User: A single histidine stands out in the target's binding site, an aromatic, polar side chain in a loop, with leucines, acids and lysines on the helices nearby. The target is a VRR-NUC domain-containing protein from Actinomycetes, and the binder is a 94-residue minibinder. These are the starting sequences.
Target: MKPRLGEDMSEDELKKAVLDLCKTLHLRTAHFRPARTEQGWRTPVEGDGQGWPDLVIAGPGGALFRELKSRTGRVEPDQKVWLSVLTAAGENAGVWRPIDLLNGTIGQELNAIRRRPRRATPMR
Starting binder: DDFLEFDDDDDLQRIFKVFRLIAKAEAKKNGGSADDIPKEFREFYKEFMKEPDTNPKSVEDFLEKLYKKSGGIFPPDFLRFLLEILIDLFRRRR

Modelled complex:
């Protein structure tokens, strides 16, 4: 099956688009890149740093932990472990691919954390 | 006074970068027309913000026109998201 328009965006291009959107929305954003270490190319984070999510985004409504991938990019086992542990801990962790930008998912998730939660109305 | 005007332009320029990144990823189709779509979006945004109570049908018609003109590069849901961001940023500054 041929990819839809924009789905062949590289991981780096997706990252650039997401970072630009986050800056426009005034969201606090950290992107974690591999660096050369004694053990080769690693995310420079002590502890269980292998597989740590690429991207942490925070705003008044919450935080997102996101692994960025191209359309066909593989989520590595250590990355899956981190996403699972964060999700089990109640954090909003997941994977973003180019389709998530194009179909509005990324936009909806960014919108959800950039606004302060409203006081809940009485439940029905 | 000059400082406030530049903030609005910076946000719009960041949206242009997102448009351009998507168009570059699809460059094999039509790289040139990709620049025209961000310009048309920018002009619509400027006119819309003069009277922000544009009815939803008028917005939908414009987004559909851009989608067709771009050859499908910029899906309406994506364009709607970008427009909503810009409208919200404008309202925060008021």
């Amino acid at each position: 099956m041929k990819p839809r328009l924009g789905e062949d965006m590289s991981e780096d291009e997706l990252k650039k688009a997401v970072l630009d959107l986050c800056k426009t929305l005034h969201l606090r954003t950290a992107h974690f890149r591999p660096a050369r270490t004694e053990q080769g190319w690693r995310t420079p984070v002590e502890g269980d740093g292998q597989g740590w999510p690429d991207l942490v985004i925070a705003g008044p409504g919450g935080a997102l932990f996101r692994e960025l991938k191209s359309r066909t990019g593989r989520v590595e086992p250590d990355q899956k472990v981190w996403l699972s542990v964060l999700t089990a801990a109640g954090e909003n962790a997941g994977v973003w691919r180019p389709i998530d930008l194009l179909n509005g998912t990324i936009g909806q998730e960014l919108n959800a954390i950039r606004r302060r939660p409203r006081r809940a109305t009485p439940m029905r | 006074d000059d400082f406030l005007e530049f903030d609005d332009d910076d946000d719009l320029q960041r949206i242009f970068k997102v448009f351009r990144l998507i168009a570059k990823a699809e460059a094999k189709k039509n790289g040139g027309s990709a620049d025209d779509i961000p310009k048309e979006f920018r002009e619509f945004y400027k006119e819309f913000m003069k009277e922000p109570d544009t009815n939803p049908k008028s917005v939908e018609d414009f987004l559909e026109k851009l989608y067709k003109k771009s050859g499908g590069i910029f899906p309406p849901d994506f364009l709607r998201f970008l427009l909503e961001i810009l409208i919200d940023l404008f309202r925060r500054r008021r």
What does a binder need to offer that histidine, H26, and its neighbours?

Advisor: Its surroundings set the terms. The target's helices show greasy residues such as L21, L25 and L102, acids such as E13 and D20, and bases such as K23 and R114. A binder has to match each patch. Both the structures and the verdicts here are computed, not measured: each verdict reflects how favourably a structure prediction model rates that variant's interface.

User: Start with E84A, on the binder's helix 5. Is this mutation bad news for binding?

Advisor: Yes, the prediction is bad news: binding is modelled as worse, so E84 stays. The starting design has no reliable modelled pose, and neither does this mutant, so no contacts can be compared. Alanine removes a negative charge and most of the side chain, which may cost a polar partner on the target.

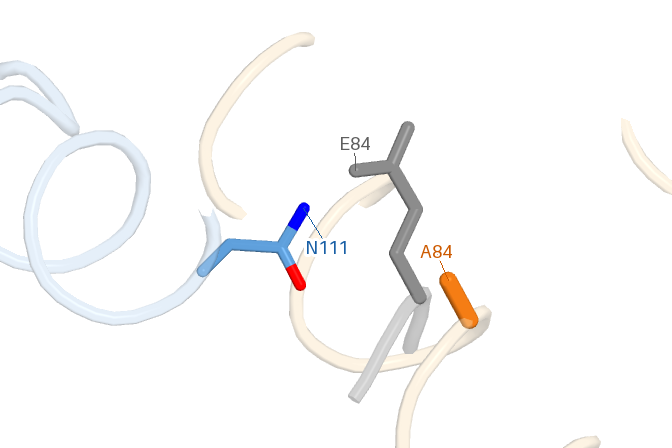
Close-up of E84A near the target's N111, with the old side chain in gray, the new one in orange and the target in blue. These views use one predicted model apiece and draw its polar contacts as dashes; the text follows the consensus of the predictions, so the two can differ.

User: Next, E26Q/F81Q, one mutation on helix 2 and one on helix 5. Compared with the best design so far, does binding improve?

Advisor: No, binding is predicted to decline, and the starting design remains the best. Without a dependable pose before or after, the loss can't be traced to a contact. E26Q gives up a negative charge, while F81Q trades a greasy aromatic ring for a polar chain. The second could weaken packing against a greasy surface, but the pair is not separated here.

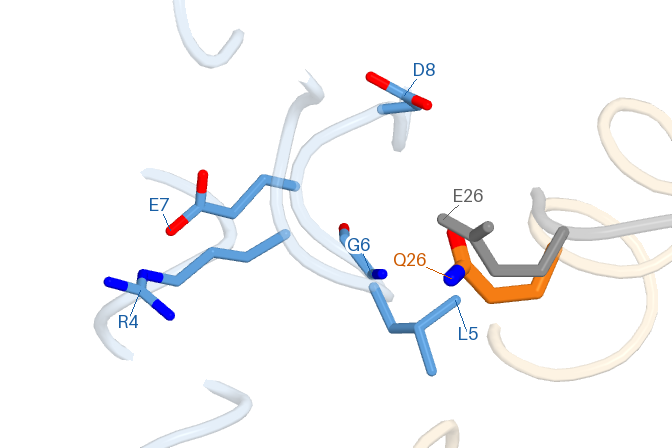
Close-up of E26Q beside the target's R4, L5, G6, E7 and D8.

User: Is the L21P mutant, changed within the binder's helix 2, worse at binding the target than the best design so far?

Advisor: Yes, it is predicted to be worse, and L21 is kept. The model again settles on no trustworthy placement for either version. Proline fits poorly inside a helix because its ring leaves the backbone without an NH to hydrogen-bond, so the likely problem is a disturbed helix 2 as well as a lost leucine side chain.

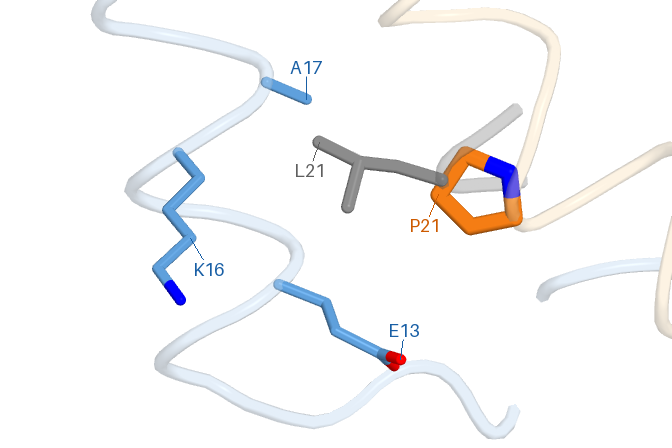
Close-up of L21P with the target's E13, K16 and A17.

User: What happens to binding when the binder carries K29Q, also on helix 2?

Advisor: Binding probably stays level, so the mutation is not carried forward. This mutant does get a readable pose: the Q29 side chain hydrogen-bonds to the backbone of the target's R4, G6, E7 and D8, and rests against D8. The old K29 has no reliable pose to compare. These contacts look generous, yet they don't explain why the prediction fails to rise.

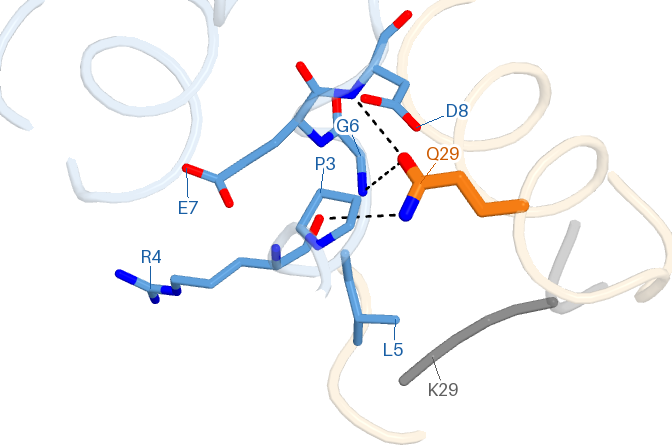
Close-up of K29Q along the target's loop from P3 to D8, with the old binder laid onto the new pose.

User: Now K17R/F74L, with position 17 on helix 2 and position 74 in a loop. Good or bad news?

Advisor: Good news: binding is predicted to improve, and both mutations go into the new best design so far. The complex now has a pose worth reading. In it, R17 forms a salt bridge with the target's D20, a natural match of opposite charges. L74 has no lasting contact with the target. Lysine is also positive, so charge alone doesn't explain the gain, and the two mutations are not tested apart.

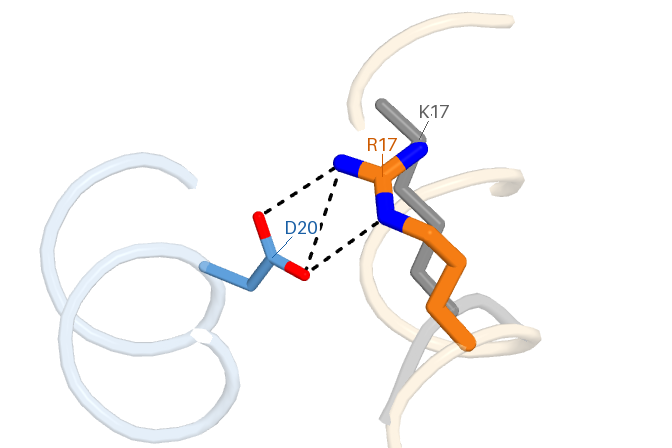
Close-up of K17R facing the target's D20.

User: Take R14H/I22T/E26A next, all on helix 2. Has binding improved over the best design so far?

Advisor: No, binding is predicted to decline, and all three mutations are dropped. Before the change, R14 lies against the target's D20 and K23, close to D20's opposite charge but also to K23's like charge. I22 packs on the target's L102, and E26 has no steady partner. The mutant loses its reliable pose. Threonine is smaller and more polar than isoleucine, so a weaker greasy contact is one possible cause, but three mutations share the result.

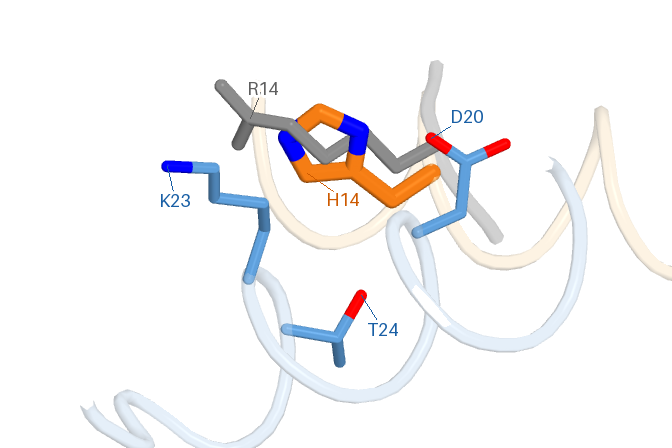
Close-up of R14H with the target's D20, K23 and T24.

User: Then R14H alone. Is that mutant worse than the best design so far?

Advisor: Yes, far worse by prediction, so R14 stays. Here the loss belongs to one mutation. R14 packs on the target's D20 and K23, and with H14 the confident pose is gone. Histidine is shorter than arginine and mostly uncharged at neutral pH, so it is probably a poorer partner for D20, even though arginine has to tolerate K23 nearby.

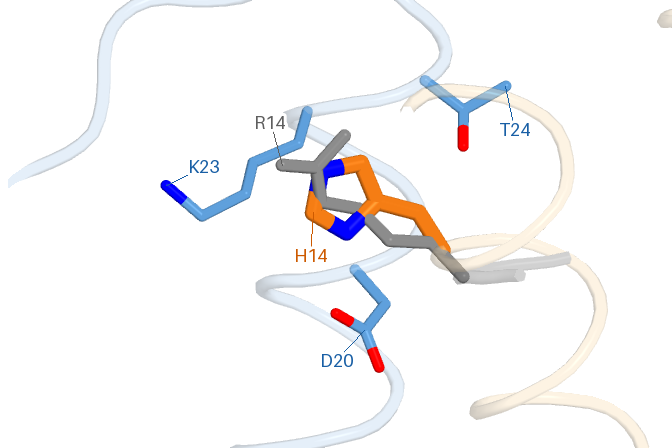
Close-up of R14H as a single mutation, with the target's D20, K23 and T24.

User: What happens to binding with V18A, one helical turn further along?

Advisor: Binding probably deteriorates, and V18 is retained. V18 packs on the target's A17 and L21, a small greasy patch. The A18 mutant has no dependable pose, so its new contacts can't be read. Alanine is still greasy but smaller, and the likeliest cost is lost packing.

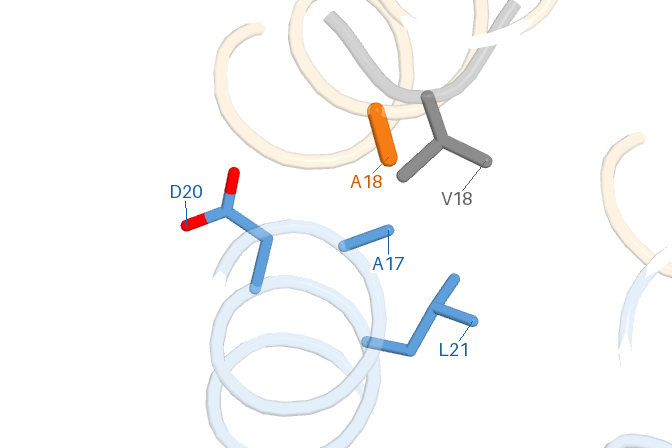
Close-up of V18A against the target's A17, D20 and L21.

User: Is L21Y/F81G/E84K, which touches helices 2 and 5, bad news for binding?

Advisor: Yes, very bad news in the prediction, and none of it is kept. In the best design so far, the binder's L21 packs on the target's M9 and E13. F81 covers the target's L21, L25, G107 and N111. E84 hydrogen-bonds to N111 and forms a salt bridge with R114. The mutant has no trustworthy pose. F81G removes a whole ring, and E84K sets a positive charge where R114 is already positive; either could hurt, and the shares can't be divided.

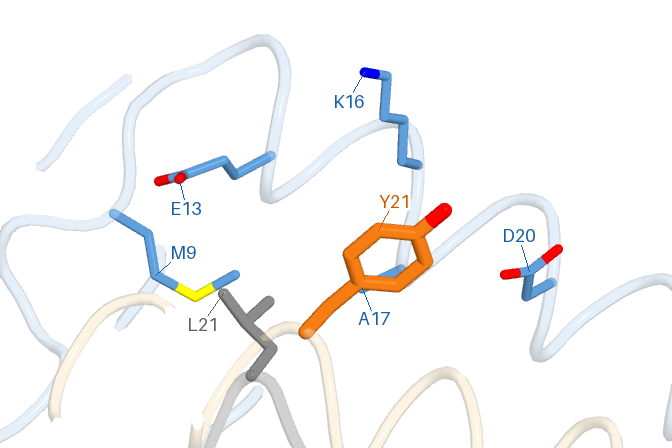
Close-up of L21Y with the target's M9, E13, K16, A17 and D20.

User: And E84Y by itself, against the best design so far?

Advisor: Binding is predicted to decline, so E84 stays. The glutamate's hydrogen bond to the target's N111 and salt bridge with R114 are the contacts at stake, and the mutant shows no reliable pose to replace them. Tyrosine is large and can hydrogen-bond, but it has no negative charge at neutral pH, so the lost pairing with R114 is a reasonable explanation. It would fit E84A as well.

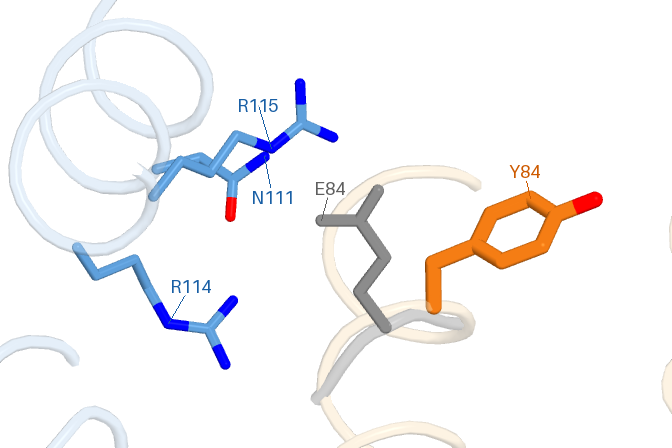
Close-up of E84Y near the target's N111, R114 and R115.

User: Consider L4A/K24R/N55S: helix 1, helix 2 and a loop. Is this mutant worse than the best design so far?

Advisor: No, it is predicted to be better, and all three mutations are carried forward. None of these positions has a steady contact with the target, before or after. The one gain is elsewhere: the binder's F78 now packs on the target's L101. That is a modest clue, not a full explanation, and no single mutation can claim the improvement.

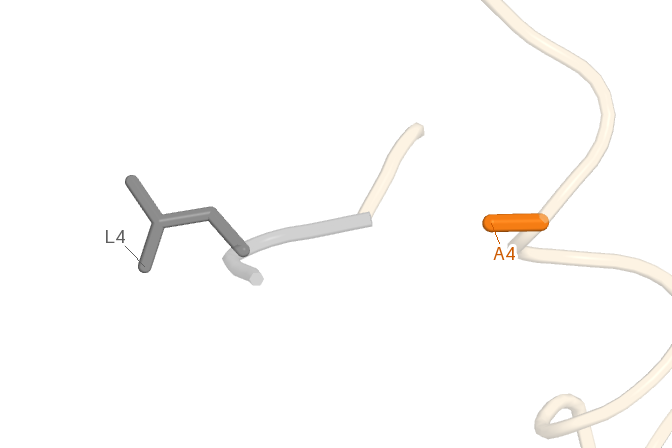
Close-up of L4A, with no target residue close enough to be drawn and the old binder laid onto the new pose.

User: What happens with D8K/A25E/K29A, one mutation on helix 1 and two on helix 2?

Advisor: Binding probably improves, and all three join the best design so far. A25 only grazes the target's G6; E25 hydrogen-bonds to G6's backbone and packs on G6, M9 and L102. K29 gives up its hydrogen bond to R4's backbone, and A29 makes only slight contact with K2, P3 and L5. The binder's K8 touches nothing steadily. Elsewhere, R24 now pairs with the target's E13, K28 pairs with the target's D8, and P75 moves from L102 to N103. I15 loses its packing on T24. The longer, polar E25 plausibly helps, but it was not tested alone.

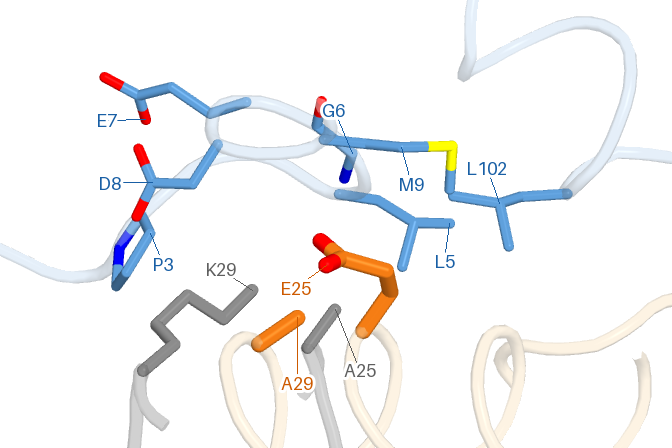
Close-up of A25E and K29A with the target's P3, L5, G6, E7, D8, M9 and L102.

User: I15L keeps a greasy side chain on helix 2 and only changes its shape. Good or bad news?

Advisor: Good news, and a large predicted improvement, so L15 enters the best design so far. Yet the contacts hardly change: both I15 and L15 lightly touch the target's L21 and T24. The gain belongs to this mutation, but the listed contacts don't explain it.

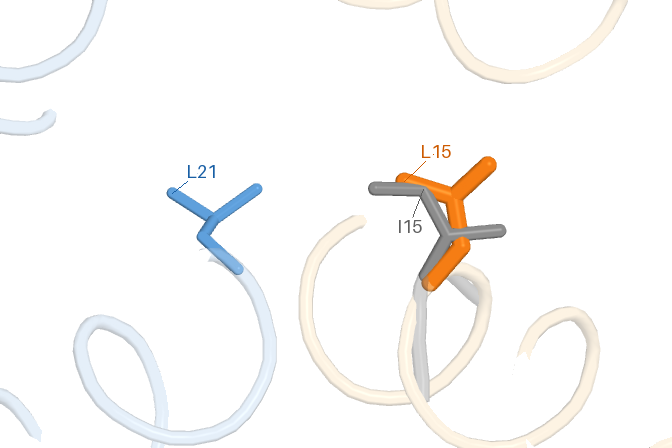
Close-up of I15L beside the target's L21.

User: R14H/S70T/P75G brings histidine back to position 14, with changes on helix 4 and in a loop. Does binding improve over the best design so far?

Advisor: No, it is predicted to fall sharply, and the mutations are left out. This time the pose can be read. H14 hydrogen-bonds to the target's D20 and still packs on D20 and K23, while G75 loses P75's packing on N103. Position 70 has no steady contact either way. The binder's L21 lets go of E13, E25 no longer packs on G6, and F78 leaves L102. D11 and L15 gain backbone hydrogen bonds to T24, and D11 also packs on H26, without rescuing the prediction. H14 lacks arginine's full charge, a likely weakness here too, but P75G may share the blame.

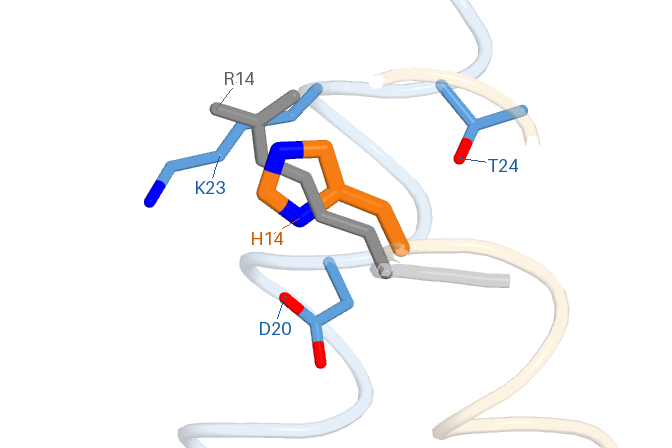
Close-up of R14H in the triple mutant, with the target's D20, K23 and T24.

User: Is L21Y/F78L/D88R, on helices 2 and 5, worse than the best design so far?

Advisor: Yes, far worse by prediction, so all three original residues remain. The binder's L21 packs on the target's M9 and E13, F78 packs on L102 and G104, and D88 lightly touches R114. The mutant has no dependable pose. D88R places a positive charge near the positive R114, which may repel it, but L21Y and F78L also alter packing residues, and the three effects are not separated.

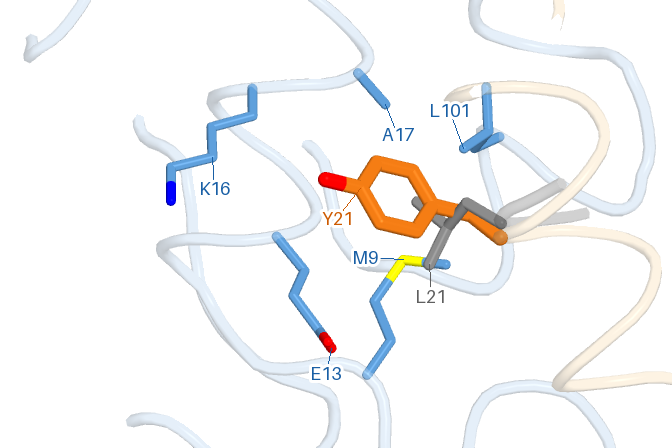
Close-up of L21Y with the target's M9, E13, K16, A17 and L101.

User: What happens to binding with I22T/P75G, on helix 2 and in the loop?

Advisor: Binding probably deteriorates by a wide margin, and neither mutation is kept. T22 still packs on the target's L102 and adds L101, so contact isn't lost there. G75, though, only brushes L102 where P75 packed on N103. F81 gains packing on the target's L21, while F78 loses G104. Glycine has no side chain to fill the loop contact, a plausible part of the loss, though I22T may contribute.

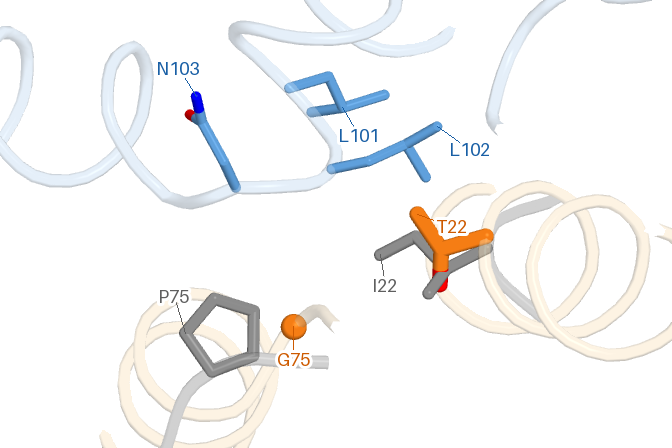
Close-up of I22T and P75G with the target's L101, L102 and N103.

User: Which design comes out best overall, and what does it carry?

Advisor: The I15L mutant is the best overall, with a confident modelled interface and far better predicted binding than the start. It combines L4A, D8K, I15L, K17R, K24R, A25E, K29A, N55S and F74L.
Best binder: DDFAEFDKDDDLQRLFRVFRLIAREEAKANGGSADDIPKEFREFYKEFMKEPDTSPKSVEDFLEKLYKKSGGILPPDFLRFLLEILIDLFRRRR

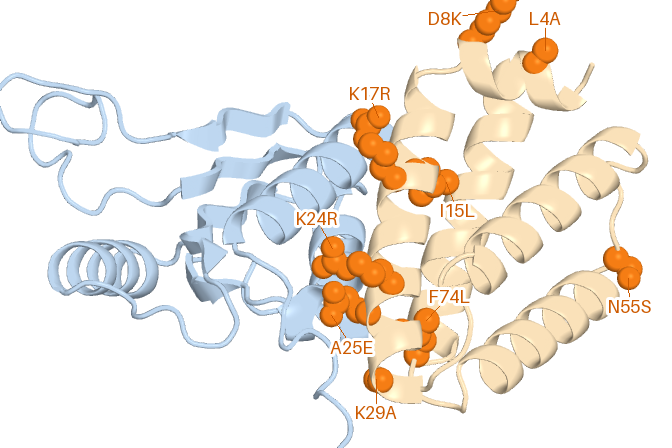
The whole final complex, with the target in pale blue, the binder in pale orange and the side chains that differ from the start as orange spheres.

User: So what does this target want from a binder?

Advisor: The predictions favor a charged, greasy helix 2 supported by helix 5. On helix 2, keep arginine at 14, by the target's D20 and K23; histidine fares badly alone and in company. R17 pairs with D20, R24 with E13 and K28 with the target's D8, so long positive side chains suit these acids. V18 should keep its bulk against A17 and L21. Leucine is favored at 21: proline loses alone, and tyrosine loses both times, though always with other mutations. I22 suits the leucine patch, with the same doubt about threonine. E25 reaches G6, M9 and L102.

On helix 5, E84 is the clearest requirement: alanine and tyrosine each lose alone, which fits a need for negative charge near N111 and R114. F78 and F81 supply aromatic packing, I85 covers L25, and L89 meets T24. R92 answers the opening question, packing on H26 and hydrogen-bonding to it. In the loops, I73 packs on L5 and P75 on N103.

What to avoid is trimming greasy contacts, placing positive charge near R114, or putting proline inside helix 2. Contacts are only a guide, since I15L brings a large predicted gain with almost none changed. Whether any of these designs truly binds remains unknown.